# Designing a minibinder against PemK

An arginine stands on a strand at the binding site of PemK, its positive charge beside a patch of isoleucines and valines. This growth inhibitor from Burkholderiaceae is the target of a helical minibinder of 71 residues.

Target sequence: MDDGIPEAGEVWWVQLAPTMGAEQSGKRPFLVISPKAVNGVIHRVIGVTISRTNHEWQTEIPLSTLPEPCVAQADQIRSVDIEARNAEFRGHKVTEAELESVREAVRPLIGL

Starting binder: MSEETRRKIRIMEELAREFKKALAEAKSDEERDAVKDKYLVKMNGLTMRAESPEAGAELVEAFAEILKEIA

The two are predicted to dock like this:
Amino acid sequence: MDDGIPEAGEVWWVQLAPTMGAEQSGKRPFLVISPKAVNGVIHRVIGVTISRTNHEWQTEIPLSTLPEPCVAQADQIRSVDIEARNAEFRGHKVTEAELESVREAVRPLIGL
Amino acid sequence: MSEETRRKIRIMEELAREFKKALAEAKSDEERDAVKDKYLVKMNGLTMRAESPEAGAELVEAFAEILKEIA
Repeated sequence: MDDGIPEAGEVWWVQLAPTMGAEQSGKRPFLVISPKAVNGVIHRVIGVTISRTNHEWQTEIPLSTLPEPCVAQADQIRSVDIEARNAEFRGHKVTEAELESVREAVRPLIGL
Repeated sequence: MSEETRRKIRIMEELAREFKKALAEAKSDEERDAVKDKYLVKMNGLTMRAESPEAGAELVEAFAEILKEIA
């Protein structure tokens, strides 16, 4: 049974609000990297944004499992409140290798 | 449990103490959200690149347990 708790590797569409001062642009795809066990406790996920624009930066990780070419943006790591951001799962997951590549790219950016 | 895993858990506990203090000092929902963003991202990072699947599970369990005490 799907209990609605996001799992690492899942792509969820989230409403990125103007907390960054930008006008609201609708829902964006967001790759969950935090474990389900944690997500269920805090009702938040930690993850990175996905973009169709590939700047070929070292922090951009190509993803092959979504319908269109796109990259995970490791430097755009953040936490997201599932309810407040109207998070929506549409059935897409990245591969384990892609998830690990994103996690590897994020780790040095957070200083750990 | 390995020495490295114990070390990461000690760092996680230190971050949790800082997190609790910063949450108590926050004066708005926006400040609380920013505090959550900063500390949760760092604590999640400690669960990455574990020595083994077993070490990874231990780190995730520690993270979840710490968060239950904060939330």

Every structure and every statement about binding here comes from computation, not measurement. The binder faces PemK with its second and third helices. Each mutant is compared with the template, the best design up to that point.

## The target's Val41 and its strands

The Lys68 to Trp form of the binder is predicted to grip the target less tightly. Lys68, on helix 3, lies against the target's Val41, whereas the mutant has no reliable placement. The rigid indole may fit poorly where a flexible chain can bend. Lys68 stays.

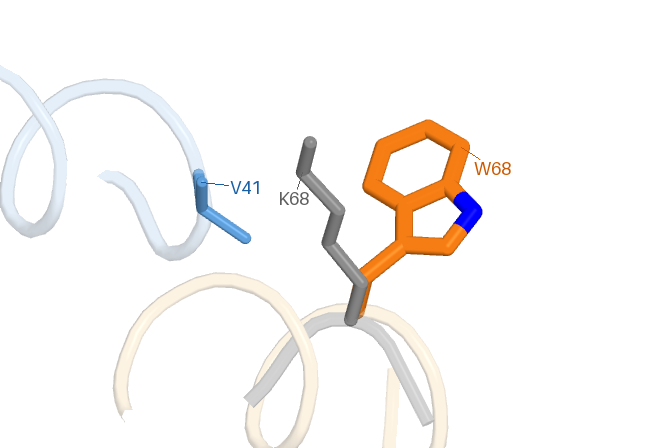
Lys68 to Trp beside the target's Val41, with the old side chain gray, the new one orange and target residues blue. Dashes in these pictures mark polar contacts in a single prediction; the text goes by what most predictions agree on, which may be fewer bonds.

Adding Asp37 to Leu and Val41 to Arg, both on helix 2, should make binding much weaker. Asp37 hydrogen-bonds to the target's Ser79, including its backbone, and rests against its Arg78. The binder's Val41 contacts the target's Ile77, Arg78 and Ile110. The mutant cannot be placed with confidence, plausibly because leucine cannot make those bonds and arginine brings charge among isoleucines. Neither edit is kept.

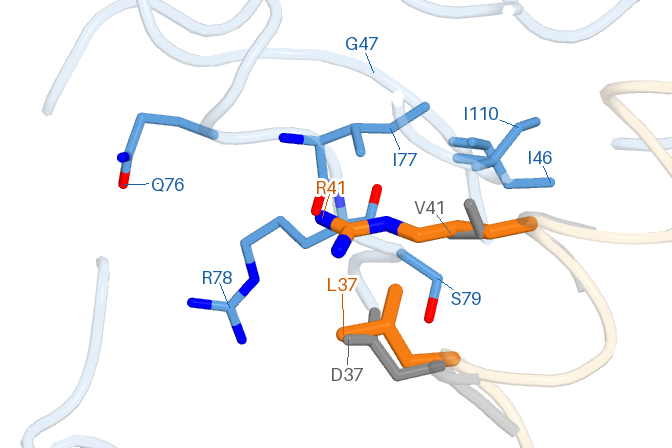
Asp37 to Leu and Val41 to Arg, laid onto the template's pose near the target's Ile77, Arg78, Ser79 and Ile110.

If Asp37 to Trp and Val41 to Glu were made, binding would probably be badly compromised. Again no dependable complex emerges. Tryptophan removes the carboxylate facing the target's Ser79, and glutamate puts a charge by its Ile77 and Ile110. Either could be responsible, and the template stands.

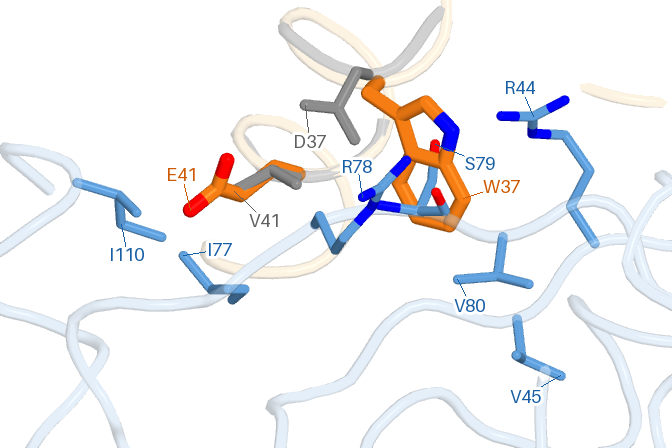
Asp37 to Trp and Val41 to Glu, overlaid on the template's pose by the target's Ile77, Arg78, Ser79 and Ile110.

## The hydrophobic patch and its borders

The Asn44 to Leu form is predicted to grip the target more tightly. Asn44, on helix 2, sits against the target's Ser34 and Ile46. Leucine keeps these neighbors and reaches the target's Ile33, although the binder's Val41 loses touch with the target's Arg78. A nonpolar chain likely suits the isoleucines better than an amide, which must shed water to lie there. This mutant becomes the template.

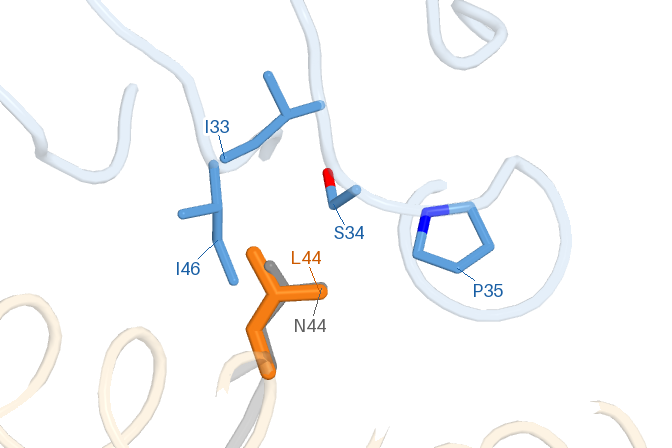
Asn44 to Leu with the target's Ile33, Ser34 and Ile46.

Changing the binder's Val41 to Gln should make binding much weaker. Valine nestles against the target's Ile77 and Ile110, while the glutamine mutant has no trustworthy pose. Even without a charge, a longer polar chain seems unsuited to this spot. Valine is retained.

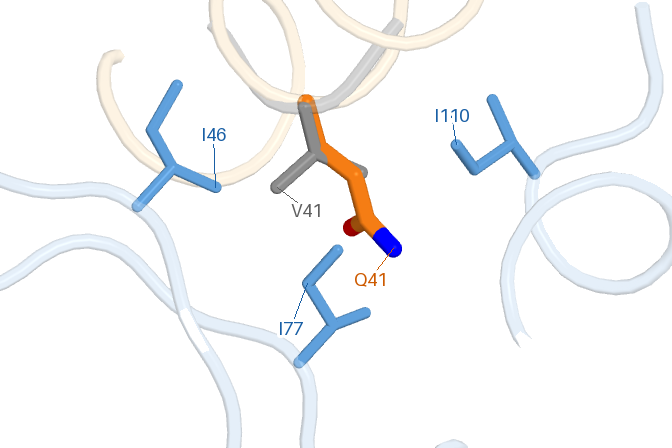
Val41 to Gln, laid onto the template's pose beside the target's Ile46, Ile77 and Ile110.

If Lys42 to Arg and Phe63 to Ile were made, binding would probably be compromised. Lys42, on helix 2, leans on the target's Ile110, but arginine finds no lasting partner. On helix 3, isoleucine only grazes the target's Val38, which Phe63 covers. The binder's Val41 regains the target's Arg78, apparently too little to compensate, and both edits are dropped.

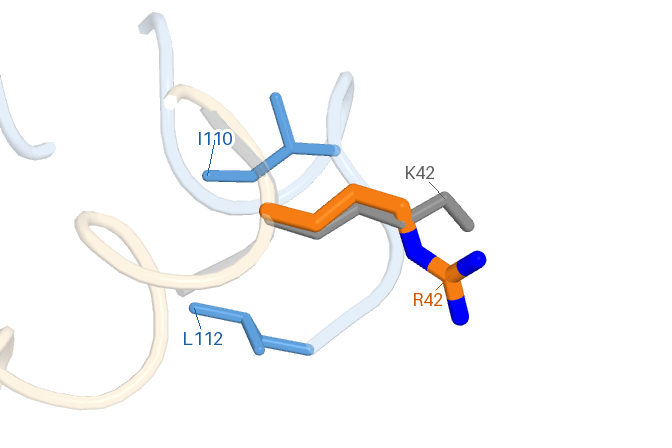
Lys42 to Arg near the target's Ile110 and Leu112.

The form with Met48 to Leu and Ala71 to Asn is predicted to grip more tightly. Met48, on helix 2, contacts the target's Arg103 and Arg107, and leucine keeps only Arg103. At the binder's tail, Asn71 brushes the target's Val41, where alanine has no stable contact. The binder's Arg49 also loses its salt bridge to the target's Glu104. The contacts do not explain the gain, but both edits enter the template.

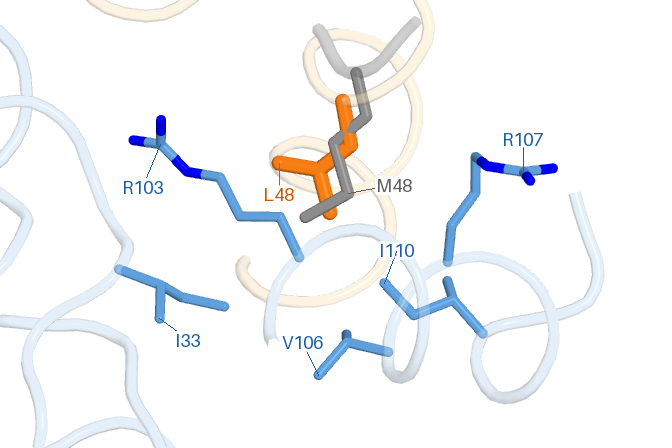
Met48 to Leu near the target's Arg103, Val106 and Arg107.

Introducing Leu40 to Val should make binding much weaker. Leu40 extends from helix 2 to the target's Ile42 and Ile46, and with valine the binder's position becomes uncertain. Hydrophobicity alone seems insufficient: valine is shorter, and its branch next to the backbone suits a helix less well. Leu40 stays.

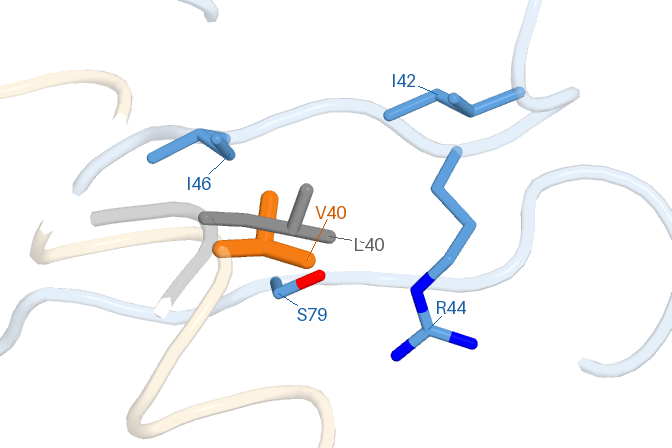
Leu40 to Val with the target's Ile42, Arg44 and Ile46.

If the binder's Val41 were changed to Pro, binding would probably be severely compromised. Proline keeps the target's Ile77 and trades its Ile110 for Ile46. Elsewhere, the binder's Leu48 and Phe63 gain the target's Arg107 and Ile46, respectively. However, Asp37 loses a hydrogen bond to the target's Ser79, and Leu40 leaves the target's Ile42. Proline lacks a backbone NH and may distort helix 2. It is not adopted.

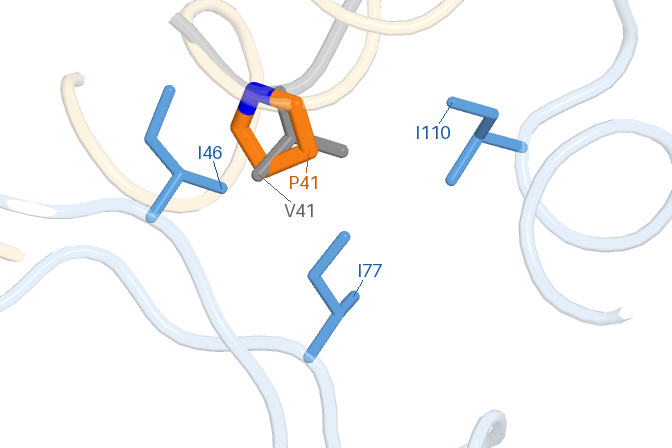
Val41 to Pro among the target's Ile46, Ile77 and Ile110.

The form with Leu44 to Lys and Phe63 to Arg is predicted to grip far less tightly. In the template, Leu44 meets the target's Ile33, Ser34 and Ile46, and Phe63 its Val38. The mutant has no convincing placement, likely because burying charges against this largely nonpolar surface is costly. The template is unchanged.

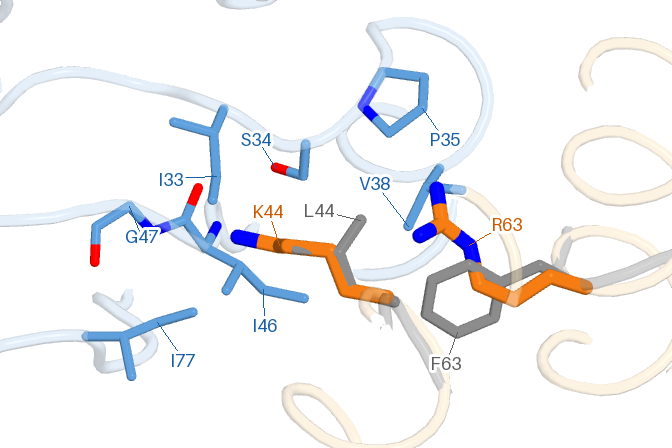
Leu44 to Lys and Phe63 to Arg, overlaid on the template's pose near the target's Ile33, Ser34, Val38 and Ile46.

Adding Leu40 to Arg and Phe63 to Leu should make binding much weaker. The edits put a charge where Leu40 meets the target's Ile42 and Ile46, and remove the ring that covers its Val38. No reliable complex is predicted, so the damage cannot be traced to either site. Both are discarded.

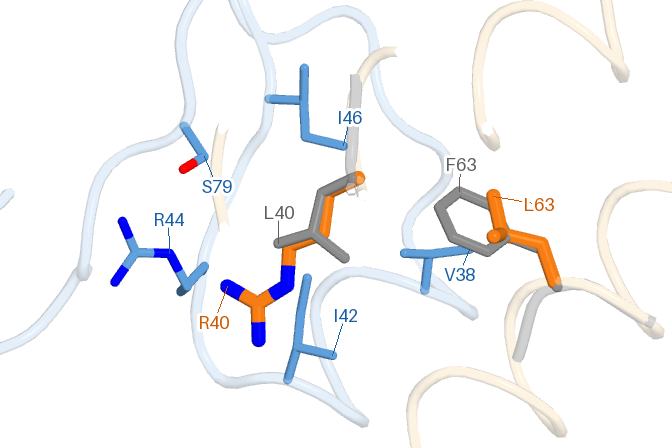
Leu40 to Arg and Phe63 to Leu, laid onto the template's pose by the target's Val38, Ile42 and Ile46.

## The helices at either side of the site

If Arg49 to Ile and Val60 to Ile were made, binding would probably be badly compromised. Position 49, on helix 2, still touches the target's Arg107, and position 60, on helix 3, still touches its Pro35. These unchanged partners leave the large drop unexplained. Neither edit is kept.

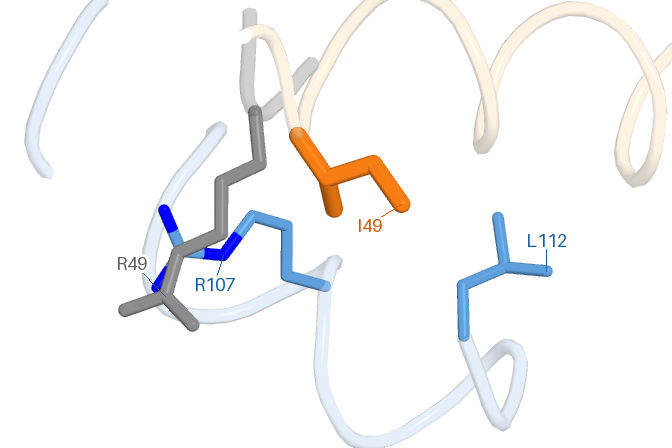
Arg49 to Ile near the target's Arg107 and Leu112.

The form with Leu48 to Tyr and Lys68 to Phe is predicted to grip less tightly. Tyrosine adds the target's Arg107 to leucine's contact with Arg103, and Phe68 keeps lysine's contact with the target's Val41. The binder's Arg49 also recovers its salt bridge to the target's Glu104. The contacts give no reason for the decline, though both aromatics tried at position 68 occur in poorer mutants. The template stands.

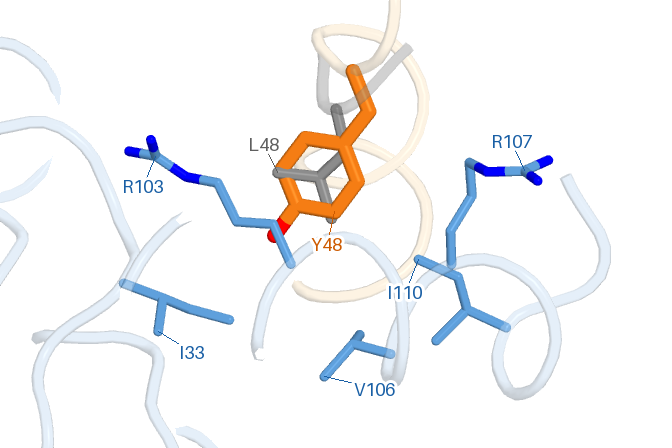
Leu48 to Tyr with the target's Arg103, Val106 and Arg107.

Adding Ala64 to Val should make binding tighter. Ala64, on helix 3, only skims the target's Ala37, Val38 and Val41. Valine settles firmly against the target's Ala37 and Val38, probably filling a small gap with its extra methyl groups. Although the binder's Leu40 loses the target's Ile46, this mutant becomes the template.

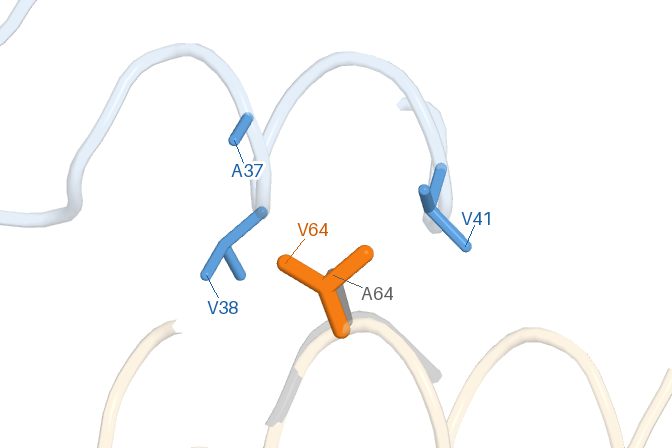
Ala64 to Val facing the target's Ala37, Val38 and Val41.

## Around the target's Arg44, Val38 and C-terminal loop

If Asp33 to Ala and Lys42 to Asp were made, binding would probably be severely compromised. Asp33, on helix 2, forms a salt bridge with the target's Arg44, and Lys42 now rests on the target's Leu112. The mutant cannot be positioned reliably. Losing the bridge could explain this, as could placing an acid near the end of the target's chain. Both edits are dropped.

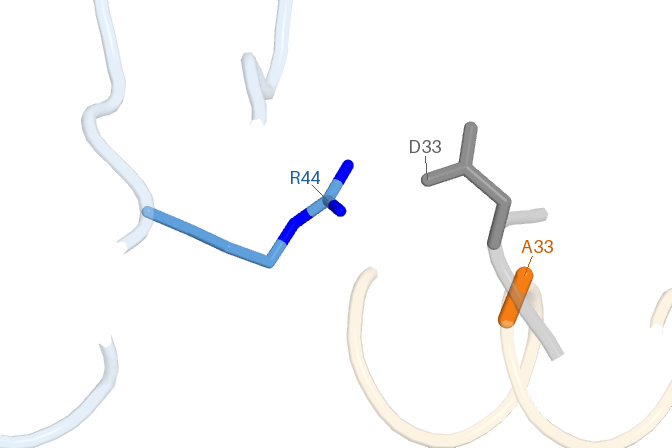
Asp33 to Ala opposite the target's Arg44.

The form with Leu40 to Arg alone is predicted to grip far less tightly. Leucine's contact with the target's Ile42 gives way to an uncertain pose, so this edit is damaging even with Phe63 intact. A positive charge probably suits neither the isoleucine nor the target's nearby Arg44. Leu40 remains.

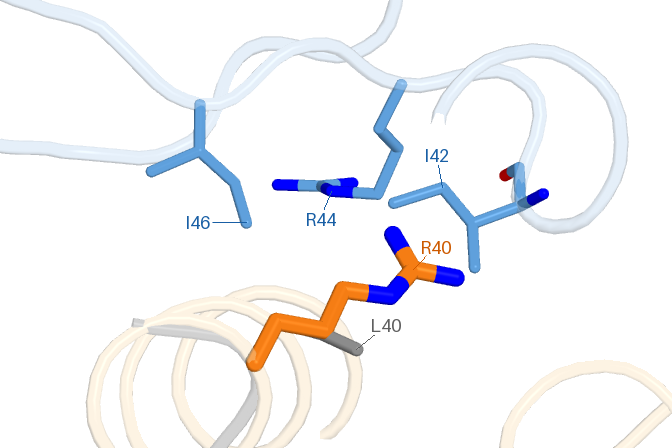
Leu40 to Arg, overlaid on the template's pose with the target's Ile42, Arg44 and Ile46.

Adding Arg49 to Gly and Val60 to Tyr should make binding much weaker. In this template, Arg49 hydrogen-bonds to the backbone of the target's Arg107 and Ile110 and lies along its Arg107 and Leu112. Val60 meets the target's Pro35. The mutant finds no dependable pose: glycine has no side chain to offer, and tyrosine may crowd the proline. Neither is carried forward.

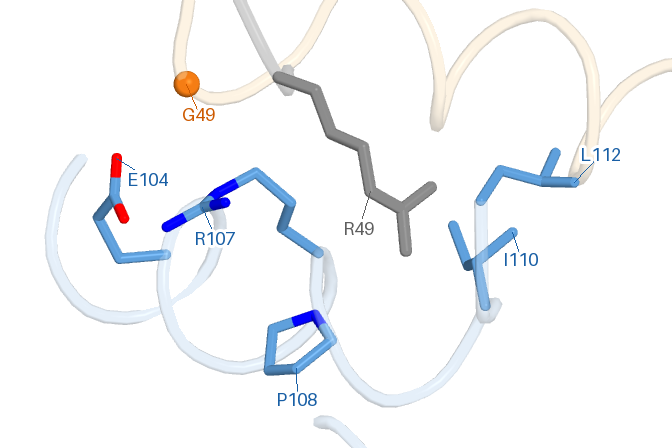
Arg49 to Gly near the target's Arg107, Ile110 and Leu112.

If Phe63 to Val were made, binding would probably be badly compromised. Like isoleucine earlier, valine makes only glancing contact with the target's Val38. As a lone edit, it suggests that the size and reach of the ring matter. Phe63 stays.

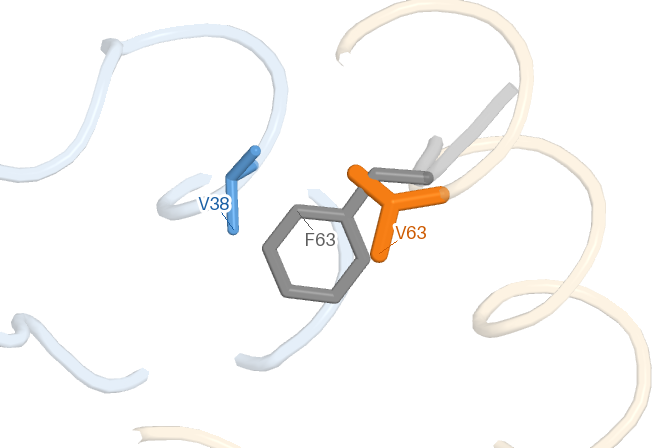
Phe63 to Val opposite the target's Val38.

The form with Ala16 to Gly and Lys36 to Leu is predicted to grip more tightly. Position 16, on helix 1, has no stable target contact either way. Lys36, on helix 2, lies against the target's Arg44, bringing like charges together, and leucine keeps the contact without the repulsion. The binder's Leu40 and Phe63 also pick up the target's Ile46. Charge relief is a plausible cause, though the edits are not tested separately. Both are kept.

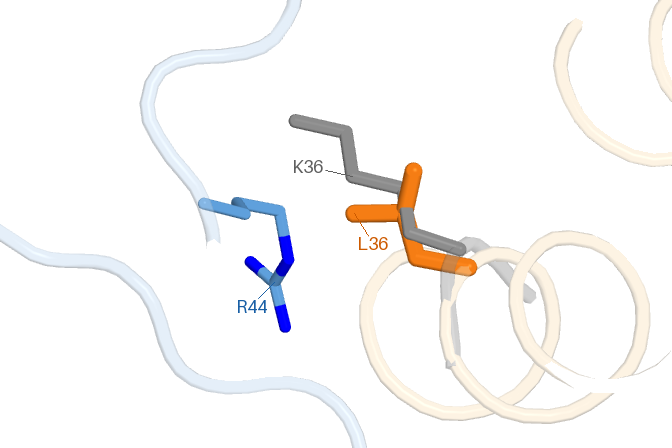
Lys36 to Leu beside the target's Arg44.

## The resulting binder

This last template is the best design overall, with a confidently modelled interface and much better predicted binding than the start. It carries Ala16 to Gly, Lys36 to Leu, Asn44 to Leu, Met48 to Leu, Ala64 to Val and Ala71 to Asn.

Final binder: MSEETRRKIRIMEELGREFKKALAEAKSDEERDAVLDKYLVKMLGLTLRAESPEAGAELVEAFVEILKEIN

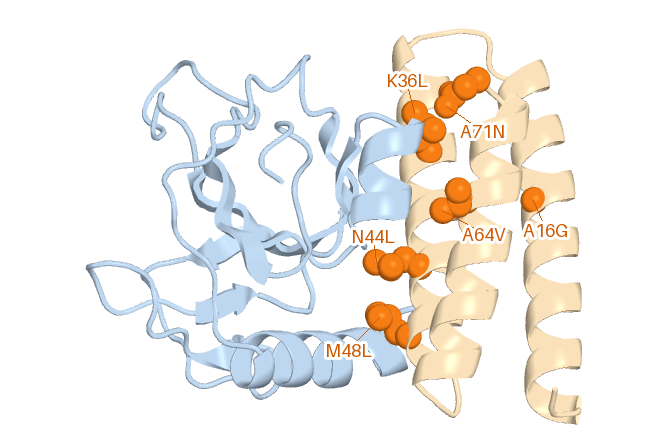
The whole final complex, with the target pale blue, the binder pale orange and side chains that differ from the start as orange spheres.

## What PemK wants from a binder

The predictions favor a hydrophobic center with closely matched side chains. On helix 2, that means Leu40 against the target's Ile42 and Ile46, Val41 against its Ile77 and Ile110, and Leu44 against its Ile33 and Ile46. On helix 3, it means a large Phe63 and a compact Val64 over the target's Val38.

At the borders, the favored design pairs Asp33 and an uncharged Leu36 with the target's Arg44, and Asp37 with its Ser79. The binder's Lys42 and Arg49 hydrogen-bond to the backbone near the target's C terminus. Support for these border choices is less direct, since each is edited only alongside another position.

The predictions disfavor polar or charged residues in the center, proline at the binder's position 41, valine at 40 or 63, and tryptophan at 68. Extra contacts alone do not guarantee better predicted binding.